The target is glutathione S-transferase from Pseudomonadota.

Target sequence: MLQLYGNSKSRAMRCLWMVEEVGRPYQLVEKTTRADDLQTAEYLRLNPNARIPTLVDGDLVLWESMAINLYLAQKYDGSMHCTSPEVLGLAAQWSFWAMLEVEHLLLNLLEHRALLAEFARDASAVERNELLLKKPLSVLNDALAGCDYLAGNSFTVADLNVASILVWGKMARLDFSAYPNLTRWLNACLARPAFVRVRDQARRK

Starting minibinder sequence: KRPVFIFLDVFYDLFWAQDLGESSEELAEGMSEDSRAMFLGFVKEAGDDLTLDEVSDLFVKNIIKDPELEEQFLQAIDNR

Backbone model:
């Protein structure tokens, strides 16, 4: 039985979306982001970083959301199955790029625009992150010019991994209007039935 | 239950409800008991047209009243 440790209102959503796209039976093992939930001896044996998500697939224990999704795309048949070295290379490229160039800027923006109390917010951090986001958002928008998806004509794990990170941009009220190709693509990704199921199931718990 | 984690759940639920055009009643029906209690408290104070900014400010105003809870809040955000 495929097991995913985490919850749908965290980074683990990225992997919940992927397992829903794969369409295989899985168990969500609920974990909060509380330190006392993640730092038990039992959980640290699965994920020594004390973080979510973690995947268990038979004898394999795997962490890092992007790596989990790349693994799932290669192992299981169906619409998400990637066998092409070219597609897998592009998926890895976009996954590392999103984690290294985009994620932290979006999290900081979300914190300082929407989540932190007014007295803890730093307006210069908002301005700086919006400025620093211009280049990576332009890179993504340009890559989608004339192309429906990042690694070809079909939705792949490349699209899922990047789109799942950009959800934080929506929550942070980032203005995507300057990036029409990105906007069209993100709307299409988030309209997929698998994402809608994960989003709706999370809200009903 | 730790109120900062309840708040983060409420924030996520409110964001998606507003993105989908759902009413406060529809949203509250889908929430856990703890999240619903907190959310309906915000609605009573700020009204049905509650914004995400107002939710954060009400949480701090009414719930985070000492530095220890503020530190827990910052850590919870970073761990999400």
């Amino acid at each position: 039985m495929l097991q995913l440790y985490g919850n749908s209102k965290s980074r683990a959503m990225r992997c919940l979306w992927m397992v829903e796209e794969v369409g295989r039976p899985y168990q969500l093992v609920e974990k909060t982001t509380r330190a006392d939930d993640l730092q038990t001896a039992e959980y640290l044996r699965l994920n020594p970083n004390a973080r979510i998500p973690t995947l268990v697939d038979g004898d394999l224990v795997l962490w890092e959301s992007m790596a989990i999704n790349l693994y799932l795309a290669q192992k299981y048949d169906g619409s998400m199955h990637c066998t092409s070295p070219e597609v897998l290379g592009l998926a890895a490229q976009w996954s590392f790029w999103a984690m290294l160039e985009v994620e932290h800027l979006l999290l900081n923006l979300l914190e300082h625009r929407a989540l932190l109390a007014e007295f803890a917010r730093d307006a210069s951090a908002v301005e700086r992150n919006e400025l620093l986001l211009k280049k990576p958002l332009s890179v993504l928008n340009d890559a989608l010019a004339g192309c429906d998806y990042l690694a070809g004509n079909s939705f792949t794990v490349a699209d899922l991994n990047v789109a799942s990170i950009l959800v934080w941009g929506k929550m942070a009220r980032l203005d995507f209007s300057a990036y029409p190709n990105l906007t069209r693509w993100l709307n299409a990704c988030l309209a997929r039935p698998a994402f809608v199921r994960v989003r709706d199931q999370a809200r009903r718990k | 239950k730790r109120p900062v984690f309840i708040f983060l759940d409420v924030f996520y639920d409110l964001f998606w409800a507003q993105d989908l055009g759902e009413s406060s009643e529809e949203l509250a029906e889908g929430m856990s008991e703890d999240s619903r209690a907190m959310f309906l408290g915000f609605v009573k104070e700020a009204g049905d047209d509650l914004t995400l900014d107002e939710v954060s400010d009400l949480f701090v105003k009414n719930i985070i009243k000492d530095p220890e809870l503020e530190e827990q809040f910052l850590q919870a955000i970073d761990n999400r």

All structures here are computer models, and every effect on binding is predicted from them rather than measured.

The first round mutates binder Phe73 to Tyr, and predicted binding is essentially unchanged. In helix 5, the phenylalanine rests against target Leu115. Tyrosine keeps that contact and adds a hydrogen bond to the backbone of the same residue, while binder Asp57 gains a salt bridge with target Arg121. These additions bring no clear advantage, so the starting sequence remains the working design.

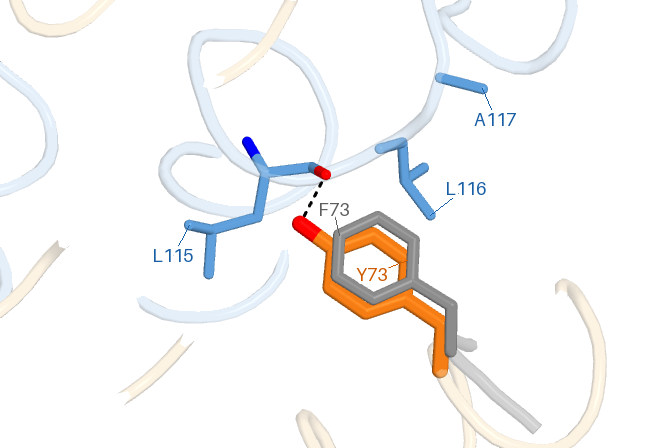
Phe73 to Tyr, with the old side chain in gray, the new one in orange, and target Leu115, Leu116 and Ala117 in blue. The close-ups each come from a single predicted structure, whose polar contacts are dashed; only those that persist from model to model count as bonds in the text.

Round two, Trp16 to Phe, gives a poorer predicted binder. From helix 1, the tryptophan spans target Val167, Met171, Phe195, Arg199 and Arg203. The variant cannot be placed reliably on the target, but a smaller ring would plausibly cover less of this broad patch.

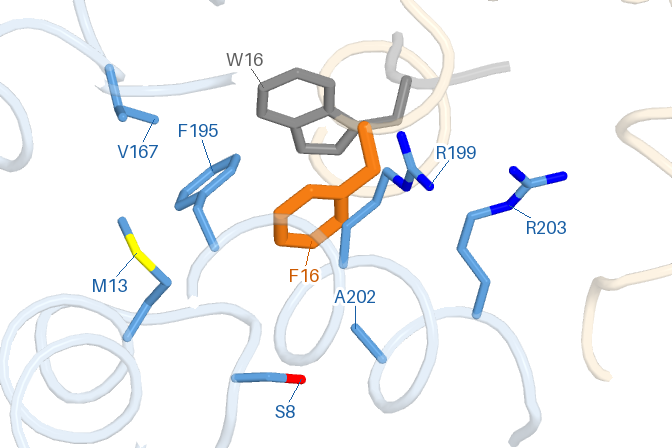
Trp16 to Phe, among target residues including Val167, Phe195, Arg199 and Arg203.

Changing Asp13 to Thr in round three is expected to reduce affinity. This helix 1 aspartate forms a salt bridge with target Lys9. No dependable bound arrangement emerges for the variant; both the lost charge and threonine's weak preference for helices could contribute.

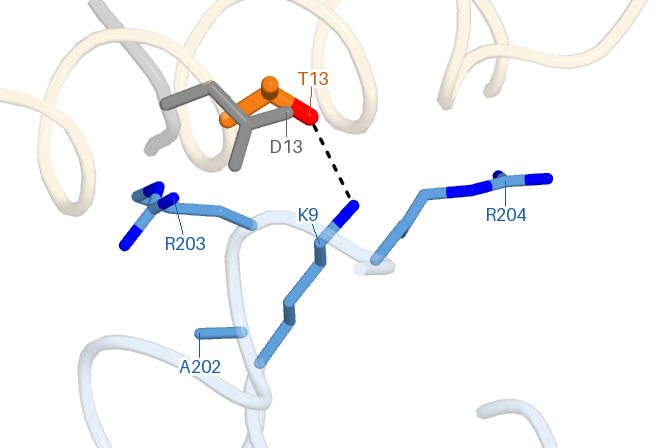
Asp13 to Thr, near target Lys9, Ala202, Arg203 and Arg204.

In round four, Arg80 to Asp is inferior by the score. The binder's terminal arginine hydrogen-bonds to the backbone of target Lys9, and its main chain pairs with that of target Arg11. Aspartate could in principle keep the main-chain bond, which suggests that its short, acidic side chain is at fault, although the variant's placement is too uncertain to confirm this.

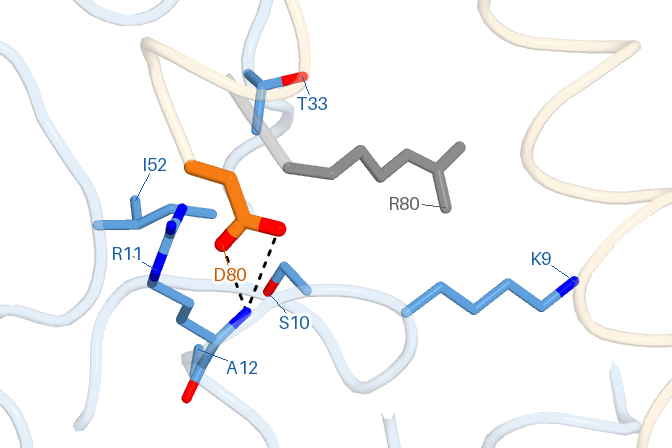
Arg80 to Asp, beside target Lys9, Ser10, Arg11 and Thr33.

Round five mutates Asp9 to Tyr, and the variant is predicted to bind more weakly. The aspartate, in helix 1, lies against target Lys9. The new complex is not modelled with confidence, but a bulky neutral ring probably complements that lysine less well than a small acid does.

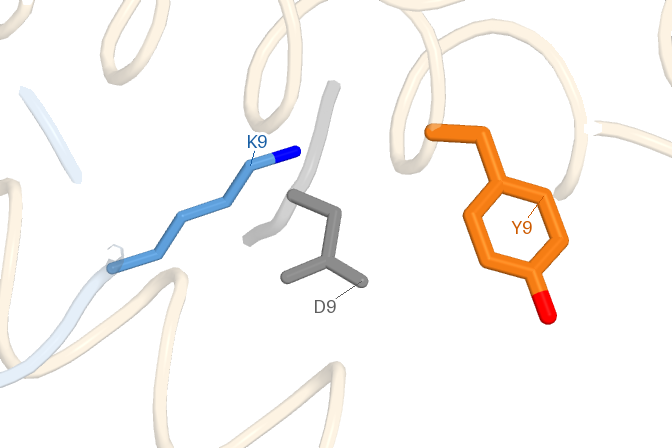
Asp9 to Tyr near target Lys9, with the variant laid onto the earlier design's pose.

Predicted binding is reduced by Ser32 to Phe in round six. The serine sits in a binder loop and only grazes target Lys205, and the variant has no well-defined binding mode. So marginal a contact does not explain the result.

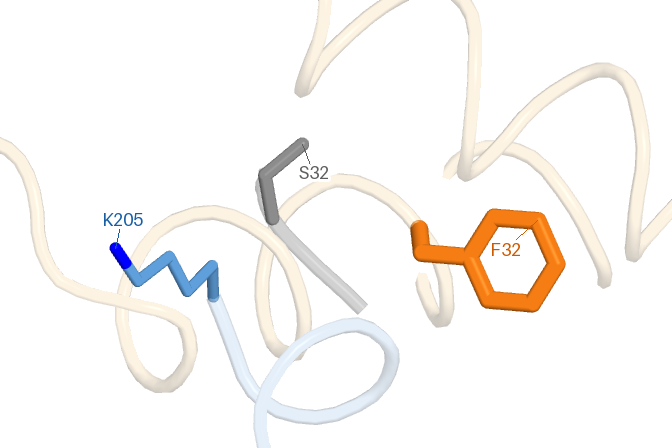
Ser32 to Phe near target Lys205, with the variant superimposed on the earlier design's pose.

Ala17 to Tyr, in round seven, yields a poorer predicted binder. The helix 1 alanine makes only slight contact with target Arg203, and the tyrosine's contacts cannot be assigned reliably. A large ring might crowd the region where binder Trp16 and Glu22 meet that arginine.

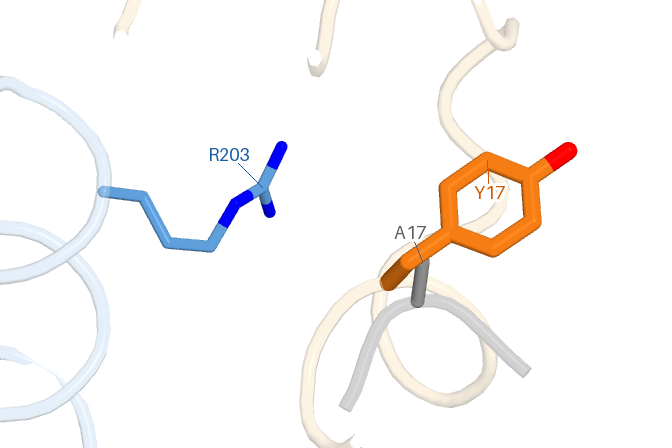
Ala17 to Tyr, beside target Arg203.

Round eight changes Asp13 to Gln, which is expected to reduce affinity. As with threonine, no trustworthy model of the complex results. Glutamine suits a helix and can form hydrogen bonds, yet cannot make a salt bridge with target Lys9. Together, the two variants suggest that negative charge is what matters here. The working design is still the starting sequence.

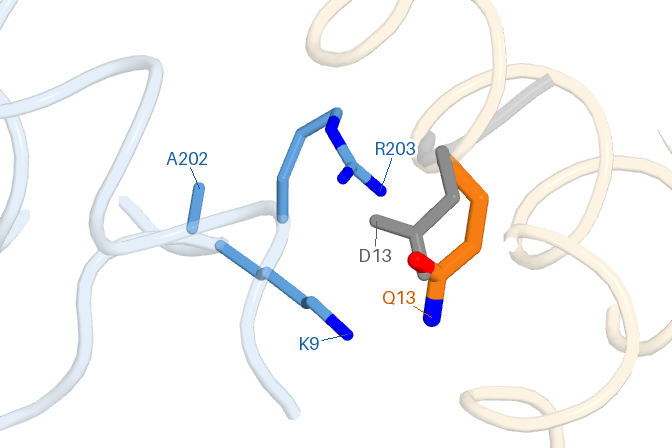
Asp13 to Gln, near target Lys9, Ala202 and Arg203.

Round nine combines Phe5 to Asp, Asp53 to Gly and Phe73 to Tyr, and the result is predicted to bind far more tightly. In helix 1, Phe5 lies against target Thr33 and Arg34; aspartate stays in contact with that arginine and adds a salt bridge to it. In helix 4, position 53 gives up a salt bridge with target Arg173, and the glycine backbone hydrogen-bonds to target Arg121. Binder Tyr73 bonds to the backbones of target Leu115 and Ala117.

Elsewhere, binder Asp9 gains a salt bridge with target Lys9, while binder Gln18 and Ser56 gain hydrogen bonds to target Arg173 and the Leu115 backbone, respectively. Binder Leu74 loses contact with target Leu116. Better polar complementarity is a plausible explanation, but no single mutation can take the credit, and Tyr73 alone makes little difference. All three are carried into the new working design.

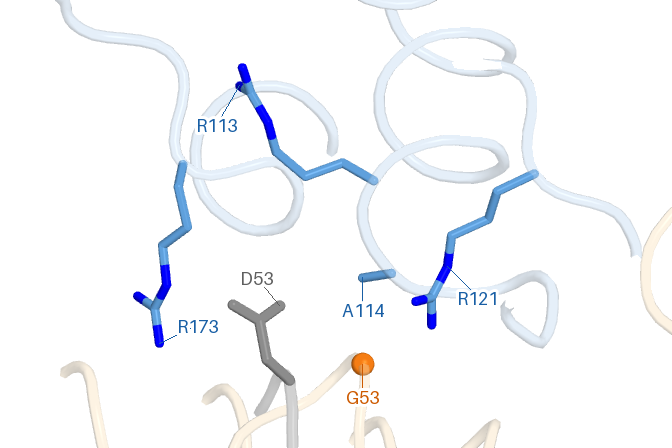
Asp53 to Gly, with target Arg113, Ala114, Arg121 and Arg173.

Against this design, Leu52 to Val in round ten is inferior by the score. The helix 4 leucine brushes target Ala114, Met171 and Arg173, and valine no longer reaches the arginine. Binder Phe11 also parts from target Leu110, binder Asp13 loses its salt bridge with target Lys9, and binder Ser56 loses its bond to target Leu115. The leucine may therefore help to position the helices, and it is retained.

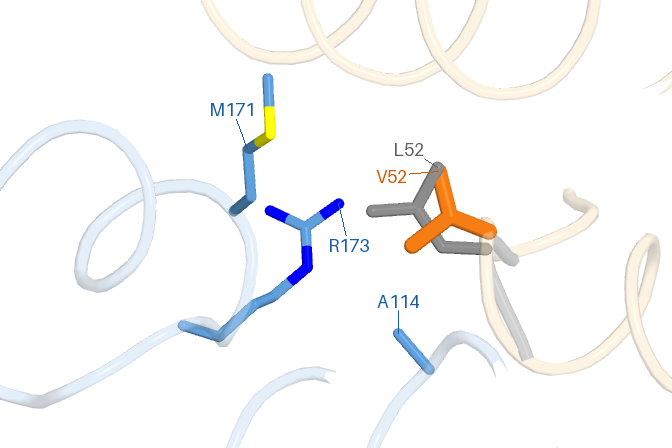
Leu52 to Val, near target Ala114, Met171 and Arg173.

Round eleven introduces Trp16 to Tyr, Ser56 to Met and Arg80 to Leu, giving a far poorer predicted binder. Tyr16 bonds to the backbone of target Ser8 but lacks the tryptophan's contacts with target Val167 and Phe195. In helix 4, Met56 finds no stable partner, whereas serine bonds to the backbones of target Ala114 and Leu115. Leu80 keeps the main-chain pairing with target Arg11 and meets target Trp168. The binder shifts, and its Arg2 and Asp5 lose their salt bridges with target Asp36 and Arg34. The losses at positions 16 and 56 are plausible causes, though this round cannot separate the mutations. The combination is set aside.

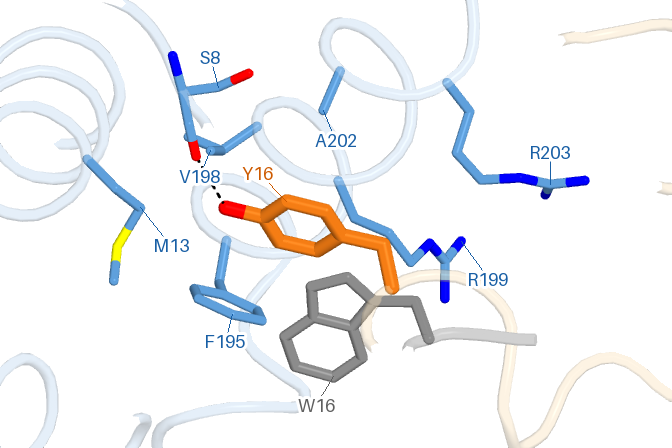
Trp16 to Tyr, among target residues including Ser8, Phe195, Arg199, Ala202 and Arg203.

With Phe15 to Asp in round twelve, predicted binding is sharply reduced. The helix 1 ring lies across target Lys170 and Met171, whereas aspartate makes no lasting contact, despite the nearby lysine. Binder Trp16 and Leu20 lose their contacts with target Val167 and Arg199, and the salt bridge from binder Asp19 to target Lys170 disappears. Nonpolar bulk here appears to keep this stretch of helix seated.

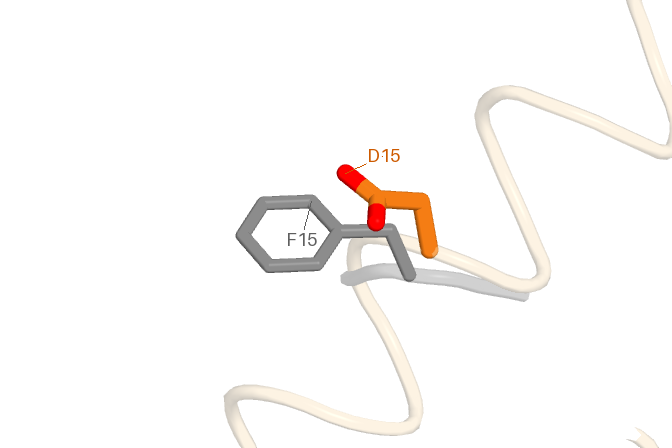
Phe15 to Asp, with the old binder laid onto the new pose and no target residue close enough to be drawn.

In round thirteen, Glu22 to Asn is expected to reduce affinity greatly. The glutamate reaches from a binder loop to form a salt bridge with target Arg203. The variant's position on the target is unresolved, but the shorter, neutral asparagine presumably cannot replace that attraction. The working design keeps Glu22.

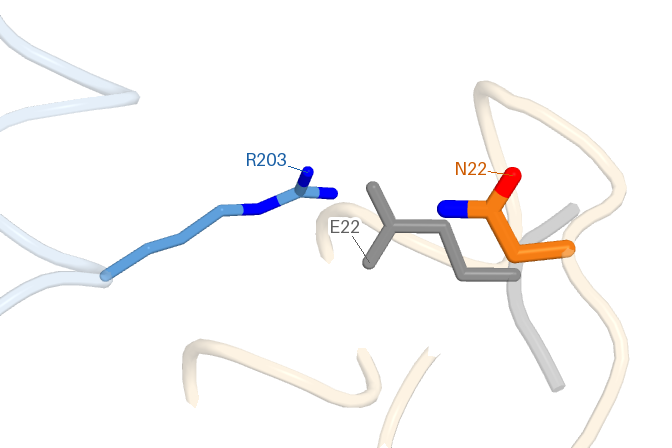
Glu22 to Asn, beside target Arg203.

Round fourteen mutates Arg2 to His and produces a better predicted binder. In the binder's opening loop, arginine forms a salt bridge with target Asp36 but also brings its positive charge close to target Arg34. Histidine, which is mostly neutral, still rests against Arg34, and binder Phe11 gains contact with target Met171. Relief of repulsion seems to outweigh the lost salt bridge. His2 joins the working design.

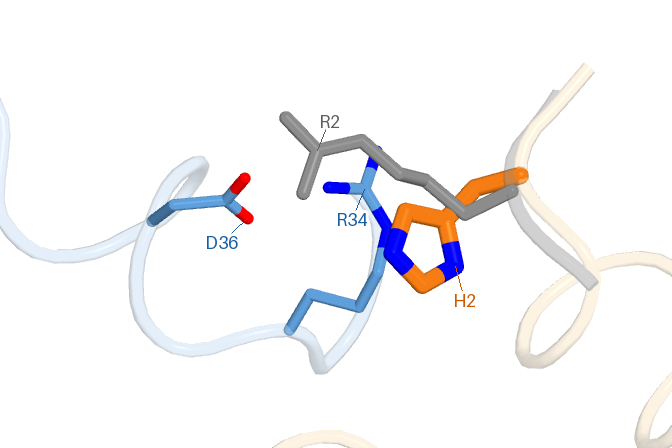
Arg2 to His, with target Arg34 and Asp36.

Arg80 to Leu, made alone in round fifteen, improves predicted binding. In the working design, the arginine bonds through its backbone to target Arg11 and leans on target Thr33, Leu115 and Trp168. Leucine preserves the main-chain pairing and nestles against target Ser10 and Trp168. Binder Tyr12 gains a hydrogen bond to that tryptophan, and binder Ala76 now presses against target Thr33. A compact nonpolar side chain apparently fits better than arginine or the aspartate of round four, which also suggests that leucine is not the source of the decline in round eleven. Leu80 is carried forward.

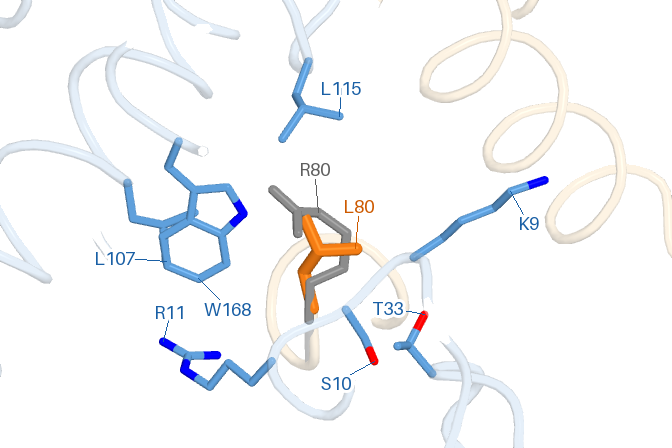
Arg80 to Leu, among target residues including Ser10, Arg11, Thr33, Leu115 and Trp168.

Round sixteen brings together Asp9 to Tyr, Phe15 to Leu and Leu80 to Tyr, and the variant is predicted to bind much more weakly. Tyr9 touches target Lys9 without the salt bridge, and Leu15 keeps target Met171 but loses Lys170. Tyr80 retains the main-chain bond while moving from target Ser10 and Trp168 to Leu110 and Met171. Binder Tyr12 also loses its bond to target Trp168. Round five makes Tyr9 a likely contributor, but each mutation's share is unknown, and none is kept.

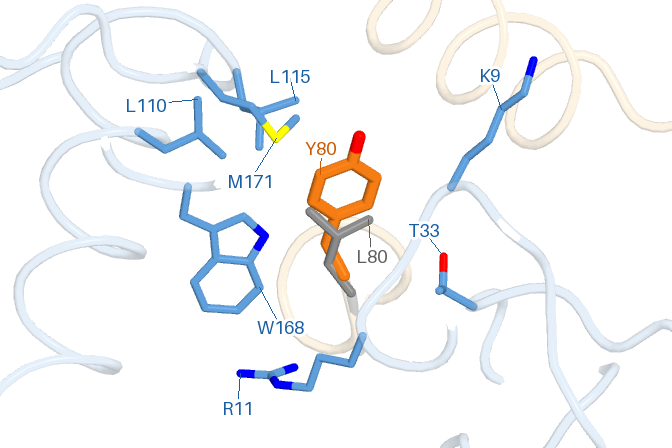
Leu80 to Tyr, among target residues including Arg11, Leu110, Trp168 and Met171.

Ile77 to Thr, in round seventeen, leaves predicted binding about the same. The helix 5 isoleucine contacts target Glu111 and Leu115, and threonine retains only the latter. Neighbouring binder Asp78 loses its bonds with target Arg51 and approaches the like charge of target Glu111. The contacts do not explain why this costs so little. The working design keeps Ile77.

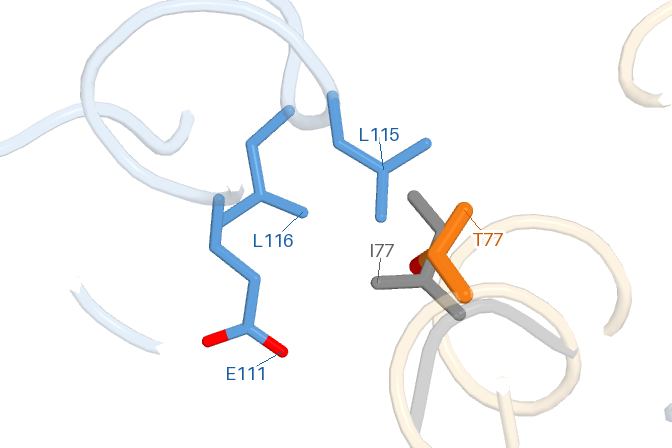
Ile77 to Thr, near target Glu111, Leu115 and Leu116.

Round eighteen changes Tyr12 to Trp, which is roughly equivalent by the score. Both helix 1 rings contact target Lys9 and Met171. Tryptophan replaces the hydrogen bond to target Trp168 with packing and bonds to the target's Lys9 backbone instead, while binder Leu80 loses contact with target Trp168. The gains and losses appear to cancel, and Tyr12 stays.

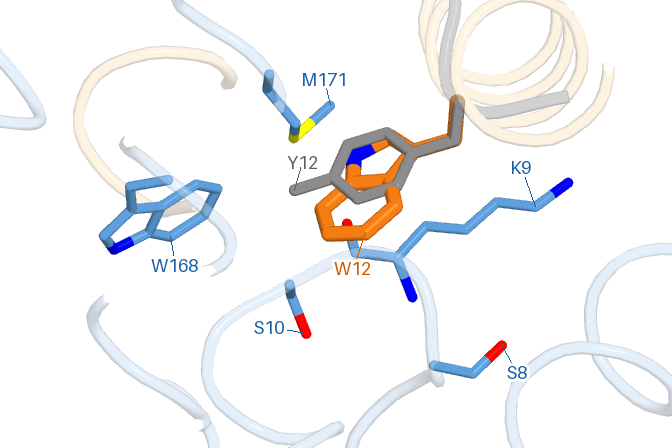
Tyr12 to Trp, with target Ser8, Lys9, Ser10, Trp168 and Met171.

The best design overall is that of round fifteen, carrying Arg2 to His, Phe5 to Asp, Asp53 to Gly, Phe73 to Tyr and Arg80 to Leu. It is a far better predicted binder than the start, and its interface is modelled with confidence.

Final sequence: KHPVDIFLDVFYDLFWAQDLGESSEELAEGMSEDSRAMFLGFVKEAGDDLTLGEVSDLFVKNIIKDPELEEQYLQAIDNL

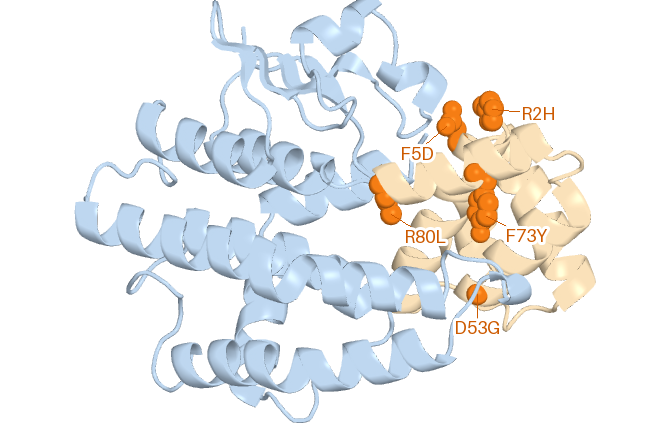
The whole final complex, with the target in pale blue, the binder in pale orange and the side chains that differ from the start as orange spheres.

For this target, the predictions favor a binder whose first helix combines aromatic bulk with acidic side chains. Binder Phe15 and Trp16 cover the surface formed by target Val167, Lys170, Met171, Phe195 and Arg199, and position 12 accepts tyrosine or tryptophan. Around them, binder Asp9 and Asp13 pair with target Lys9, and the loop residue Glu22 with target Arg203. Binder Asp5, Gly53 and Tyr73 are favored as a set, with Tyr73 joining Ser56 in hydrogen bonding to the backbone of the target loop around Leu115. At the binder's ends, the models prefer histidine to arginine at position 2, beside target Arg34, and leucine at position 80, against target Trp168. Position 77 tolerates threonine.

The predictions disfavor removing the acids at binder positions 9, 13 and 22, shrinking Trp16 or Leu52, placing aspartate at 15 or 80, and adding large rings at the peripheral positions 17 and 32.